The nanobody covers a patch on a bacterial NTP pyrophosphohydrolase where a helix presents aromatic side chains, flanked by polar loops on one side and the charged face of the N-terminal helix on the other. All structures here are computed, and each effect on binding is a model's judgement of the predicted interface, not a measurement.

Target sequence: MTDLTRFLDAQADSYDTALAELRAGRKATHWMWYIFPQLAALGRSATAKFYGIADMAEARAYLADPALGPRLVECAEAVIAHGDKPAEEIMGPVDALKLRSSATLFDRAGGNGVFKGVLNTFYGGAPCPLTLQELDRGP

Starting nanobody: EVQLVESGGGLVQPGRSLTLSCAASGFTVGNYFMGWYRQAPGKQRELVAAILGRSTLYADSVKGRFTISRDNAKNSIYLQMNSLRPEDTALYYCAADIDPDVDNLYWGQGTQVTVSS

Numbering is sequential along each chain and follows no antibody scheme. At the start, binder Phe33 in CDR1 and Leu52, Ser55 and Leu57 in CDR2 gather around target Phe50. In CDR3, Asp97 and Pro100 meet the target's Ser45 to Thr47 stretch, and Asp103 lies against target Arg44.

## Design 1: S55L/L105Y

S55L/L105Y is predicted to be damaging. Binder Ser55 hydrogen-bonds to target Asp9 and touches Arg6 and Phe50, while Leu105 in CDR3 only grazes target Ala46. The model cannot place the variant reliably. Leucine has no hydroxyl to offer Asp9, a plausible cost, but neither substitution is tested alone.

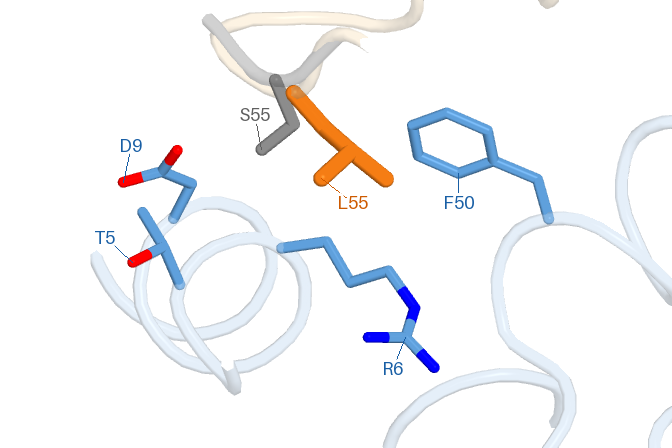
S55L, with the variant laid onto the earlier pose, shows the old side chain in gray, the new one in orange, and target Thr5, Arg6, Asp9 and Phe50 in blue. Each close-up shows one of several predicted models, with close polar atoms joined by dashes; the text counts only contacts that most of the models share.

## Design 2: L57R

With L57R the nanobody is more likely to bind, by the model. Leu57 in CDR2 rests on target Phe50; arginine keeps that contact and also reaches target Arg6. The added packing may outweigh the cost of bringing like charges together. This becomes the best design so far.

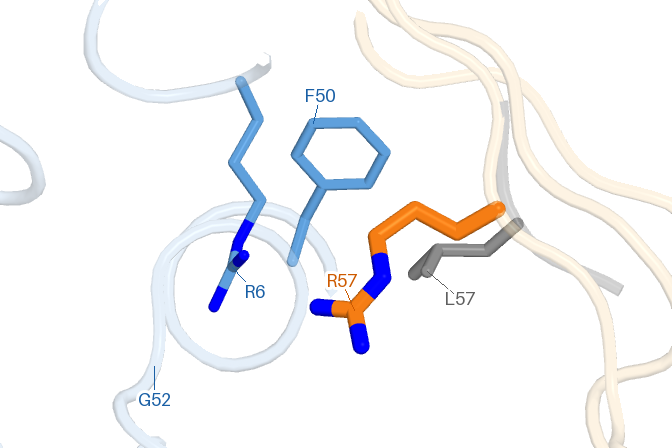
L57R is shown with target Arg6, Phe50 and Gly52.

## Design 3: D101Y

D101Y is predicted to be tolerated, with no clear gain. Asp101 in CDR3 hardly reaches target His30, whereas tyrosine lies against it and forms a hydrogen bond. The contacts do not explain why this brings no benefit, and the best design so far keeps Asp101.

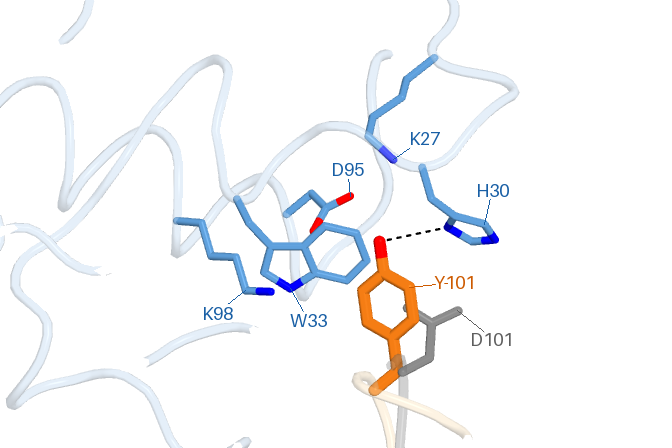
D101Y is shown with target Lys27, His30, Trp33, Asp95 and Lys98.

## Design 4: F33I/R54Y

F33I/R54Y leaves the nanobody far less likely to bind, by the model. Binder Phe33 sits on target Ala46 and Phe50, and Arg54 in CDR2 forms a salt bridge with target Asp9. The variant has no dependable pose. Losing the ring at 33, the charge at 54, or both could be responsible, and the pair is dropped.

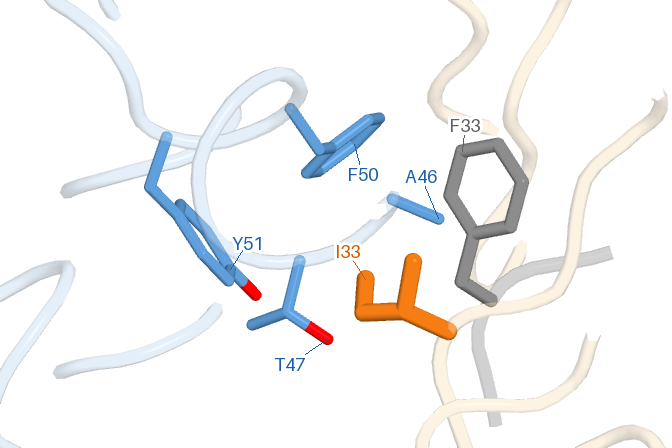
F33I is shown with target Ala46, Thr47, Phe50 and Tyr51.

## Design 5: D97R

The model predicts D97R to be severely damaging. Binder Asp97 touches target Ala46 and hydrogen-bonds to the backbone and side chain of Thr47. These residues begin a helix, where exposed backbone NH groups generally suit a carboxylate. Arginine is long, positive and a hydrogen-bond donor, which probably explains why the variant finds no convincing placement.

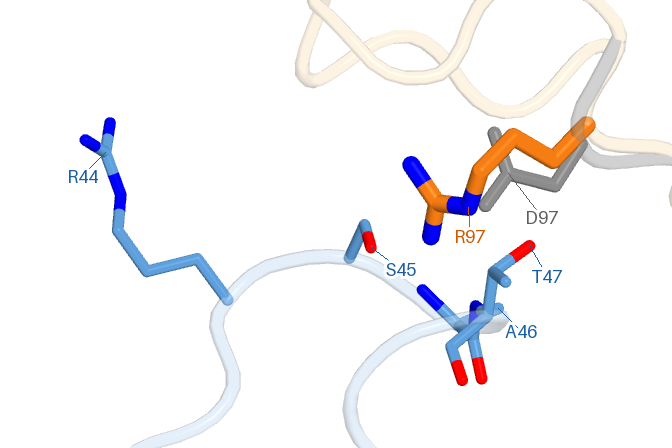
D97R, laid onto the earlier pose, is shown with target Arg44, Ser45, Ala46 and Thr47.

## Design 6: R54M/D101G

R54M/D101G makes binding less likely, by the model. Binder Met54 still touches target Asp9 but cannot form the arginine's salt bridge. In CDR3, Gly101 gives up a faint contact with target His30 and may loosen the loop. Either change could contribute, and neither is kept.

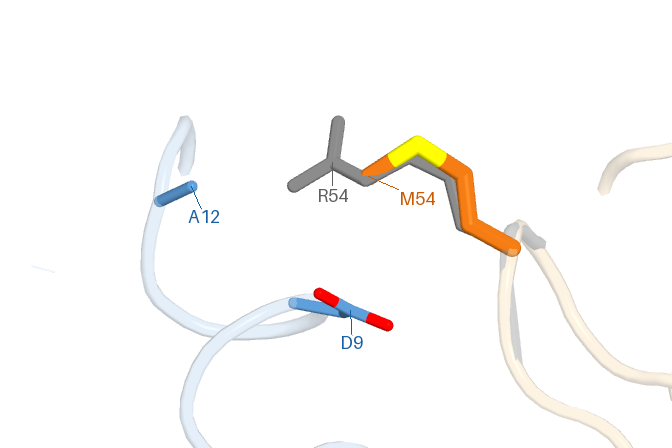
R54M is shown with target Asp9 and Ala12.

## Design 7: P100A

P100A is about as likely to bind as the best design so far, by the model. Pro100 in CDR3 leans on target Trp33. Alanine does too, while touching target Thr47 and hydrogen-bonding through its backbone to Ser45. A small nonpolar side chain appears sufficient without the proline ring, though Pro100 stays.

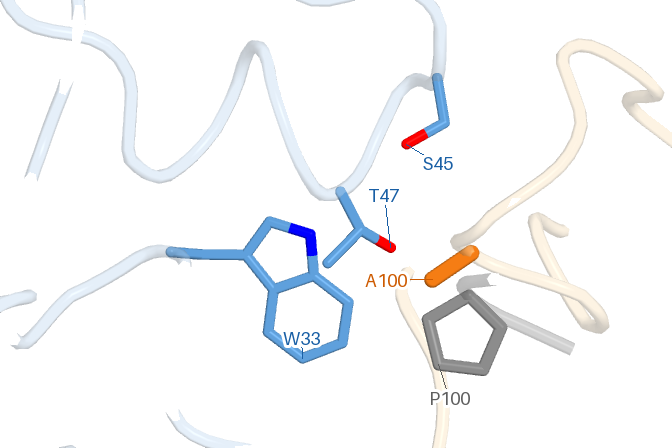
P100A is shown with target Trp33, Ser45 and Thr47.

## Design 8: D101Y/D103P

D101Y/D103P is predicted to be advantageous. Binder Tyr101 lies against target His30 and Val94, where aspartate only skims His30. Binder Pro103 keeps the contact with target Arg44 and adds Ser45, and binder Pro100 now reaches His30 as well.

Since D101Y alone is neutral, the gain seems to need Pro103, by itself or together with the tyrosine. Proline restricts the backbone and may hold CDR3 in a shape that fits the target's loops. Both substitutions are carried forward.

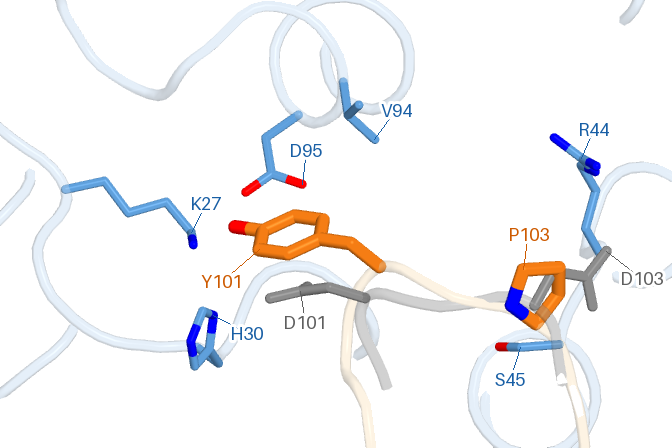
D101Y/D103P is shown with target Lys27, His30, Arg44, Ser45, Val94 and Asp95.

## Design 9: F33I

On its own, F33I is predicted to be strongly damaging. Binder Phe33 here covers target Ala46, Thr47 and Phe50, and with isoleucine the model cannot settle on a complex. A shorter, branched side chain probably fails to span this helix face as the flat ring does. That could also account for design 4, though the effect of R54Y remains unknown.

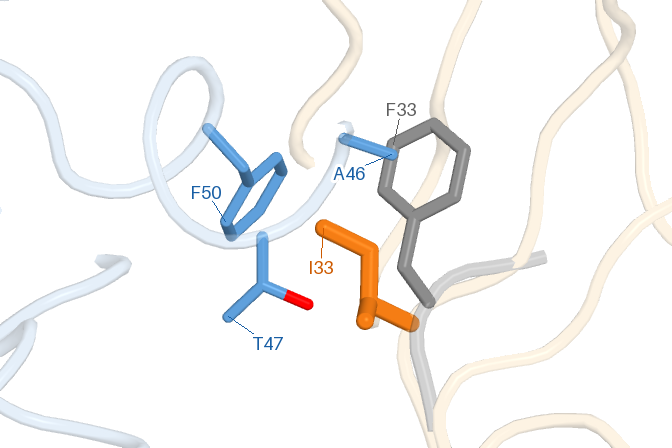
F33I is shown with target Ala46, Thr47 and Phe50.

## Design 10: L52P/P103D

By the model, L52P/P103D is much less likely to bind. Binder Leu52 contacts target Phe50 and Tyr51, and binder Pro103 contacts target Arg44 and Ser45; the variant's placement is too uncertain to read. Asp103 is compatible with the interface in earlier designs, so distortion of CDR2 by proline is a reasonable suspicion, although L52P is not isolated.

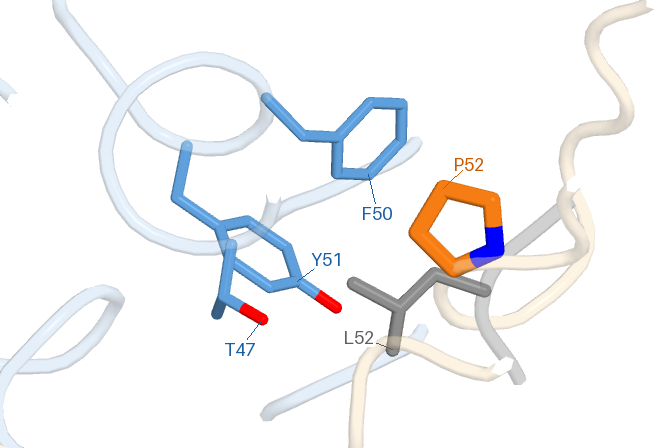
L52P is shown with target Thr47, Phe50 and Tyr51.

## Design 11: F33Y

F33Y is highly damaging in the prediction. Tyrosine retains the ring that binder Phe33 lays over target Ala46, Thr47 and Phe50, yet no reliable pose emerges. The added hydroxyl may lack room or a polar partner. Together with F33I, this suggests that the site needs both the shape and the nonpolar character of phenylalanine.

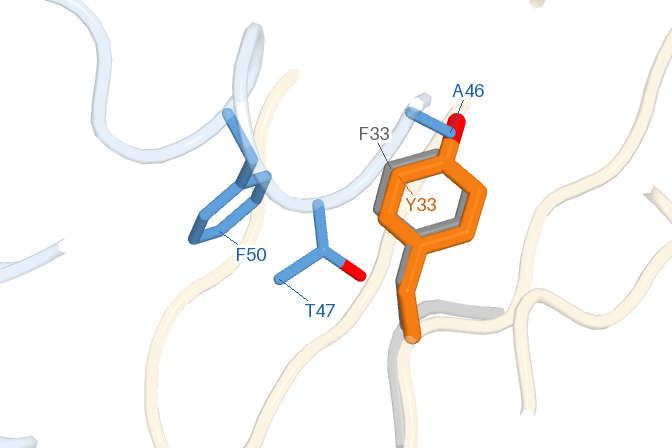
F33Y is shown with target Ala46, Thr47 and Phe50.

## Design 12: L52N

The model treats L52N as tolerated. Asparagine in CDR2 touches target Phe50 and Tyr51 just as leucine does. The two side chains are similar in shape, so fit may matter more here than hydrophobicity. With nothing gained, Leu52 stays.

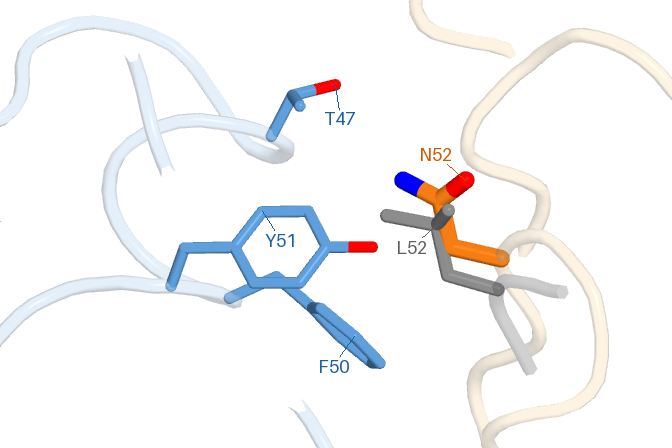
L52N is shown with target Thr47, Phe50 and Tyr51.

## Design 13: D97E

D97E makes the nanobody more likely to bind, by the model. Binder Glu97 preserves the hydrogen bonds to the backbone of target Ala46 and Thr47 and to the Thr47 side chain, and extends its packing from Ala46 to Ser45. Elsewhere, binder Leu52 and Pro100 gain contact with target Thr47, and Pro100 leaves target His30. Binder Tyr101 loses target Val94 but hydrogen-bonds to His30.

The extra methylene may let the carboxylate hold the start of the helix while neighbouring residues settle around it. Glu97 joins the best design so far.

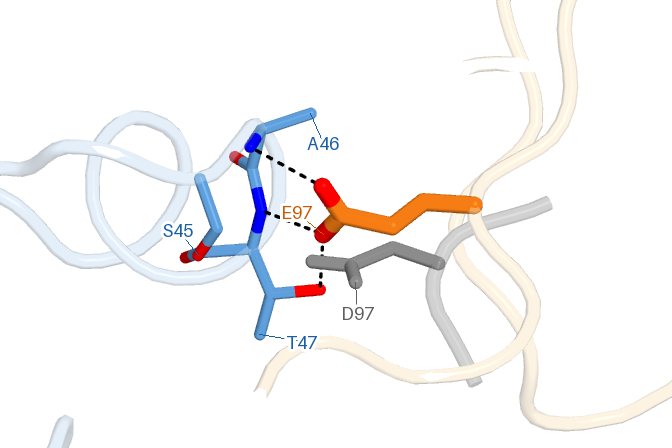
D97E is shown with target Ser45, Ala46 and Thr47.

## Design 14: R54G/L105Y

R54G/L105Y is predicted to be very damaging. Binder Arg54 lies against target Asp9, which glycine scarcely reaches. Binder Tyr105 turns a marginal contact with target Ala46 into packing and a hydrogen bond to its backbone, but binder Pro103 loses target Arg44. The cost may come from removing the arginine, from the tyrosine displacing CDR3, or from both.

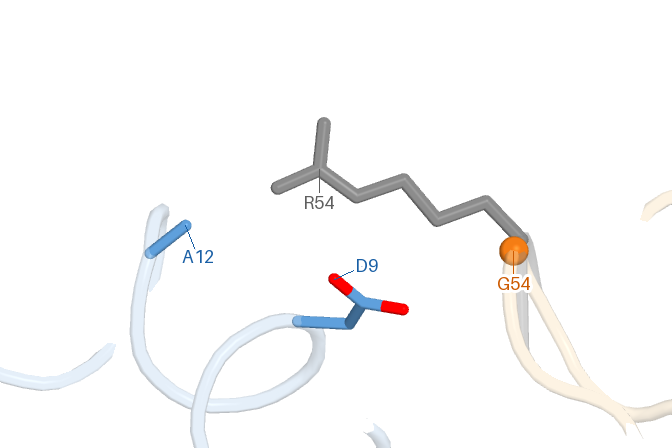
R54G is shown with target Asp9 and Ala12.

## Design 15: N31D/R57Q/I98L

The prediction for N31D/R57Q/I98L is advantageous. Like the arginine before it, binder Gln57 rests on target Phe50 and hydrogen-bonds to its backbone, but it no longer puts a positive charge against target Arg6. Binder positions 31 in CDR1 and 98 in CDR3 make no lasting target contact before or after. Binder Tyr101 regains target Val94 and loses its hydrogen bond to His30.

Relief of charge repulsion is a plausible reason, though indirect effects of N31D or I98L cannot be excluded. All three are carried forward.

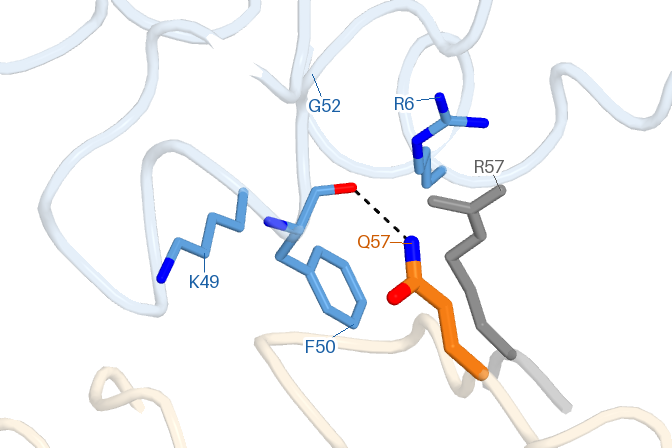
R57Q is shown with target Arg6, Lys49, Phe50 and Gly52.

## Design 16: S55H/E97Y/P100M

With S55H/E97Y/P100M, binding is far less likely, by the model. Each replaced binder residue makes hydrogen bonds to the target: Ser55 to Asp9, Glu97 to Ala46 and Thr47, and the Pro100 backbone to Ser45. The variant cannot be positioned with confidence. Added bulk and the missing carboxylate are likely causes, but their shares cannot be separated.

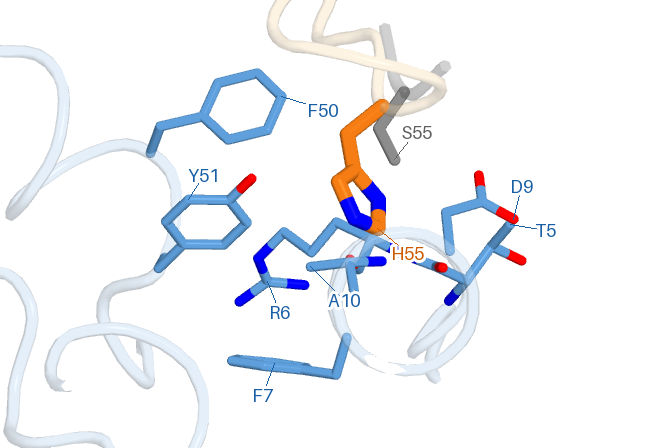
S55H, laid onto the earlier pose, is shown with target residues including Arg6, Asp9, Phe50 and Tyr51.

## Design 17: P100N

P100N is predicted to be damaging. Binder Asn100 still touches target Trp33, but loses the contact with Thr47 and the backbone hydrogen bond to Ser45. A regained hydrogen bond from binder Tyr101 to target His30 does not make up the difference. Since alanine is tolerated in design 7, this position seems to prefer a compact, nonpolar residue.

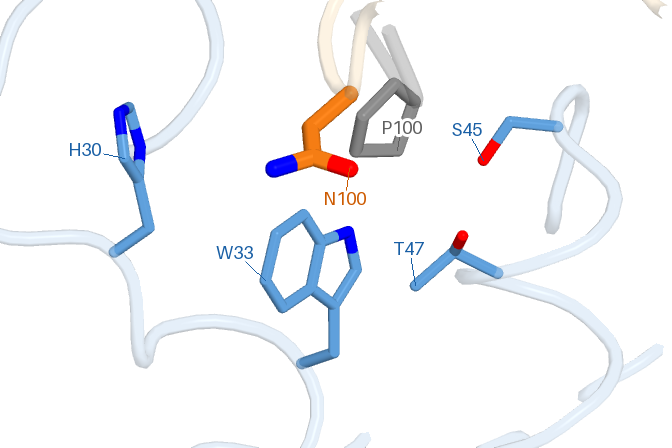
P100N is shown with target His30, Trp33, Ser45 and Thr47.

## Design 18: L52Y/P100Q

The model finds L52Y/P100Q much less likely to bind. Binder Tyr52 keeps leucine's contacts with target Thr47, Phe50 and Tyr51. Binder Gln100 retains target Trp33 but leaves Thr47 and Ser45, instead touching and hydrogen-bonding to His30. Binder Glu97 gains a hydrogen bond to Ser45, while binder Tyr101 loses Trp33. The losses at position 100 resemble those of P100N and may contribute, but crowding by Tyr52 is also possible.

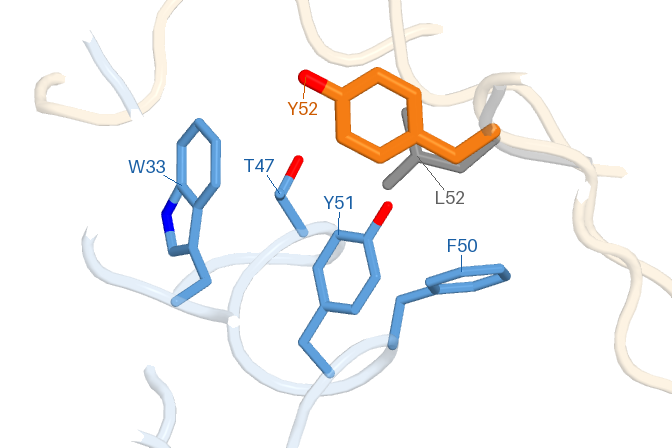
L52Y is shown with target Trp33, Thr47, Phe50 and Tyr51.

## The resulting nanobody

Design 15 is the best overall and is far more likely to bind than the starting nanobody, by the model. Relative to the start, it carries N31D/L57Q/D97E/I98L/D101Y/D103P, and its interface is predicted with confidence.

Final sequence: EVQLVESGGGLVQPGRSLTLSCAASGFTVGDYFMGWYRQAPGKQRELVAAILGRSTQYADSVKGRFTISRDNAKNSIYLQMNSLRPEDTALYYCAAELDPYVPNLYWGQGTQVTVSS

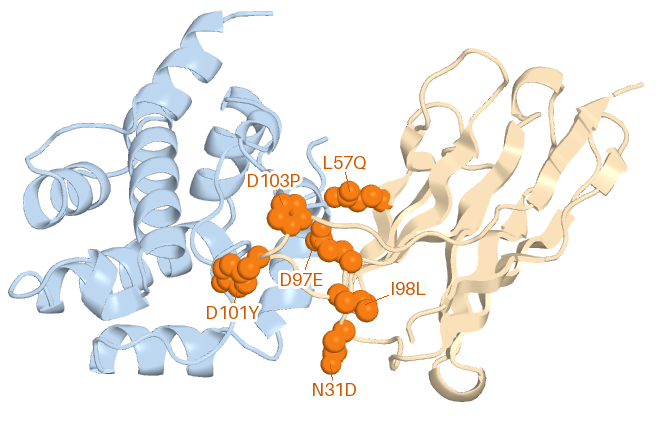
The final complex shows the target in pale blue and the binder in pale orange, with side chains that differ from the start as orange spheres.

## What this target wants from a binder

The predictions favor close packing around target Phe50, supplied by binder Phe33, Ala50, Leu52, Ser55 and Gln57. Position 33 appears to need phenylalanine, while position 52 accepts a medium-sized leucine or asparagine. At 57, the favored design has a neutral hydrogen-bond donor that reaches the Phe50 backbone without setting a like charge beside target Arg6. Binder Arg54 and Ser55 hold target Asp9 through a salt bridge and a hydrogen bond, although neither is tested alone.

In CDR3, the predictions favor an acid at 97, preferably glutamate, facing the start of the helix at target Ala46 and Thr47. Position 100 suits proline or alanine, lying on target Trp33 and Thr47 with its backbone bonded to Ser45. Binder Tyr101 and Pro103 are favored as a pair: the tyrosine contacts target His30, Trp33 and Val94 and hydrogen-bonds to Asp95, while the proline covers target Arg44 and Ser45.

The predictions argue against isoleucine or tyrosine at binder position 33, arginine at 97 and asparagine at 100. On the weaker evidence of combined substitutions, they also discourage proline or tyrosine at 52, removing Arg54, enlarging Ser55, tyrosine at 97 or 105, and long side chains at 100.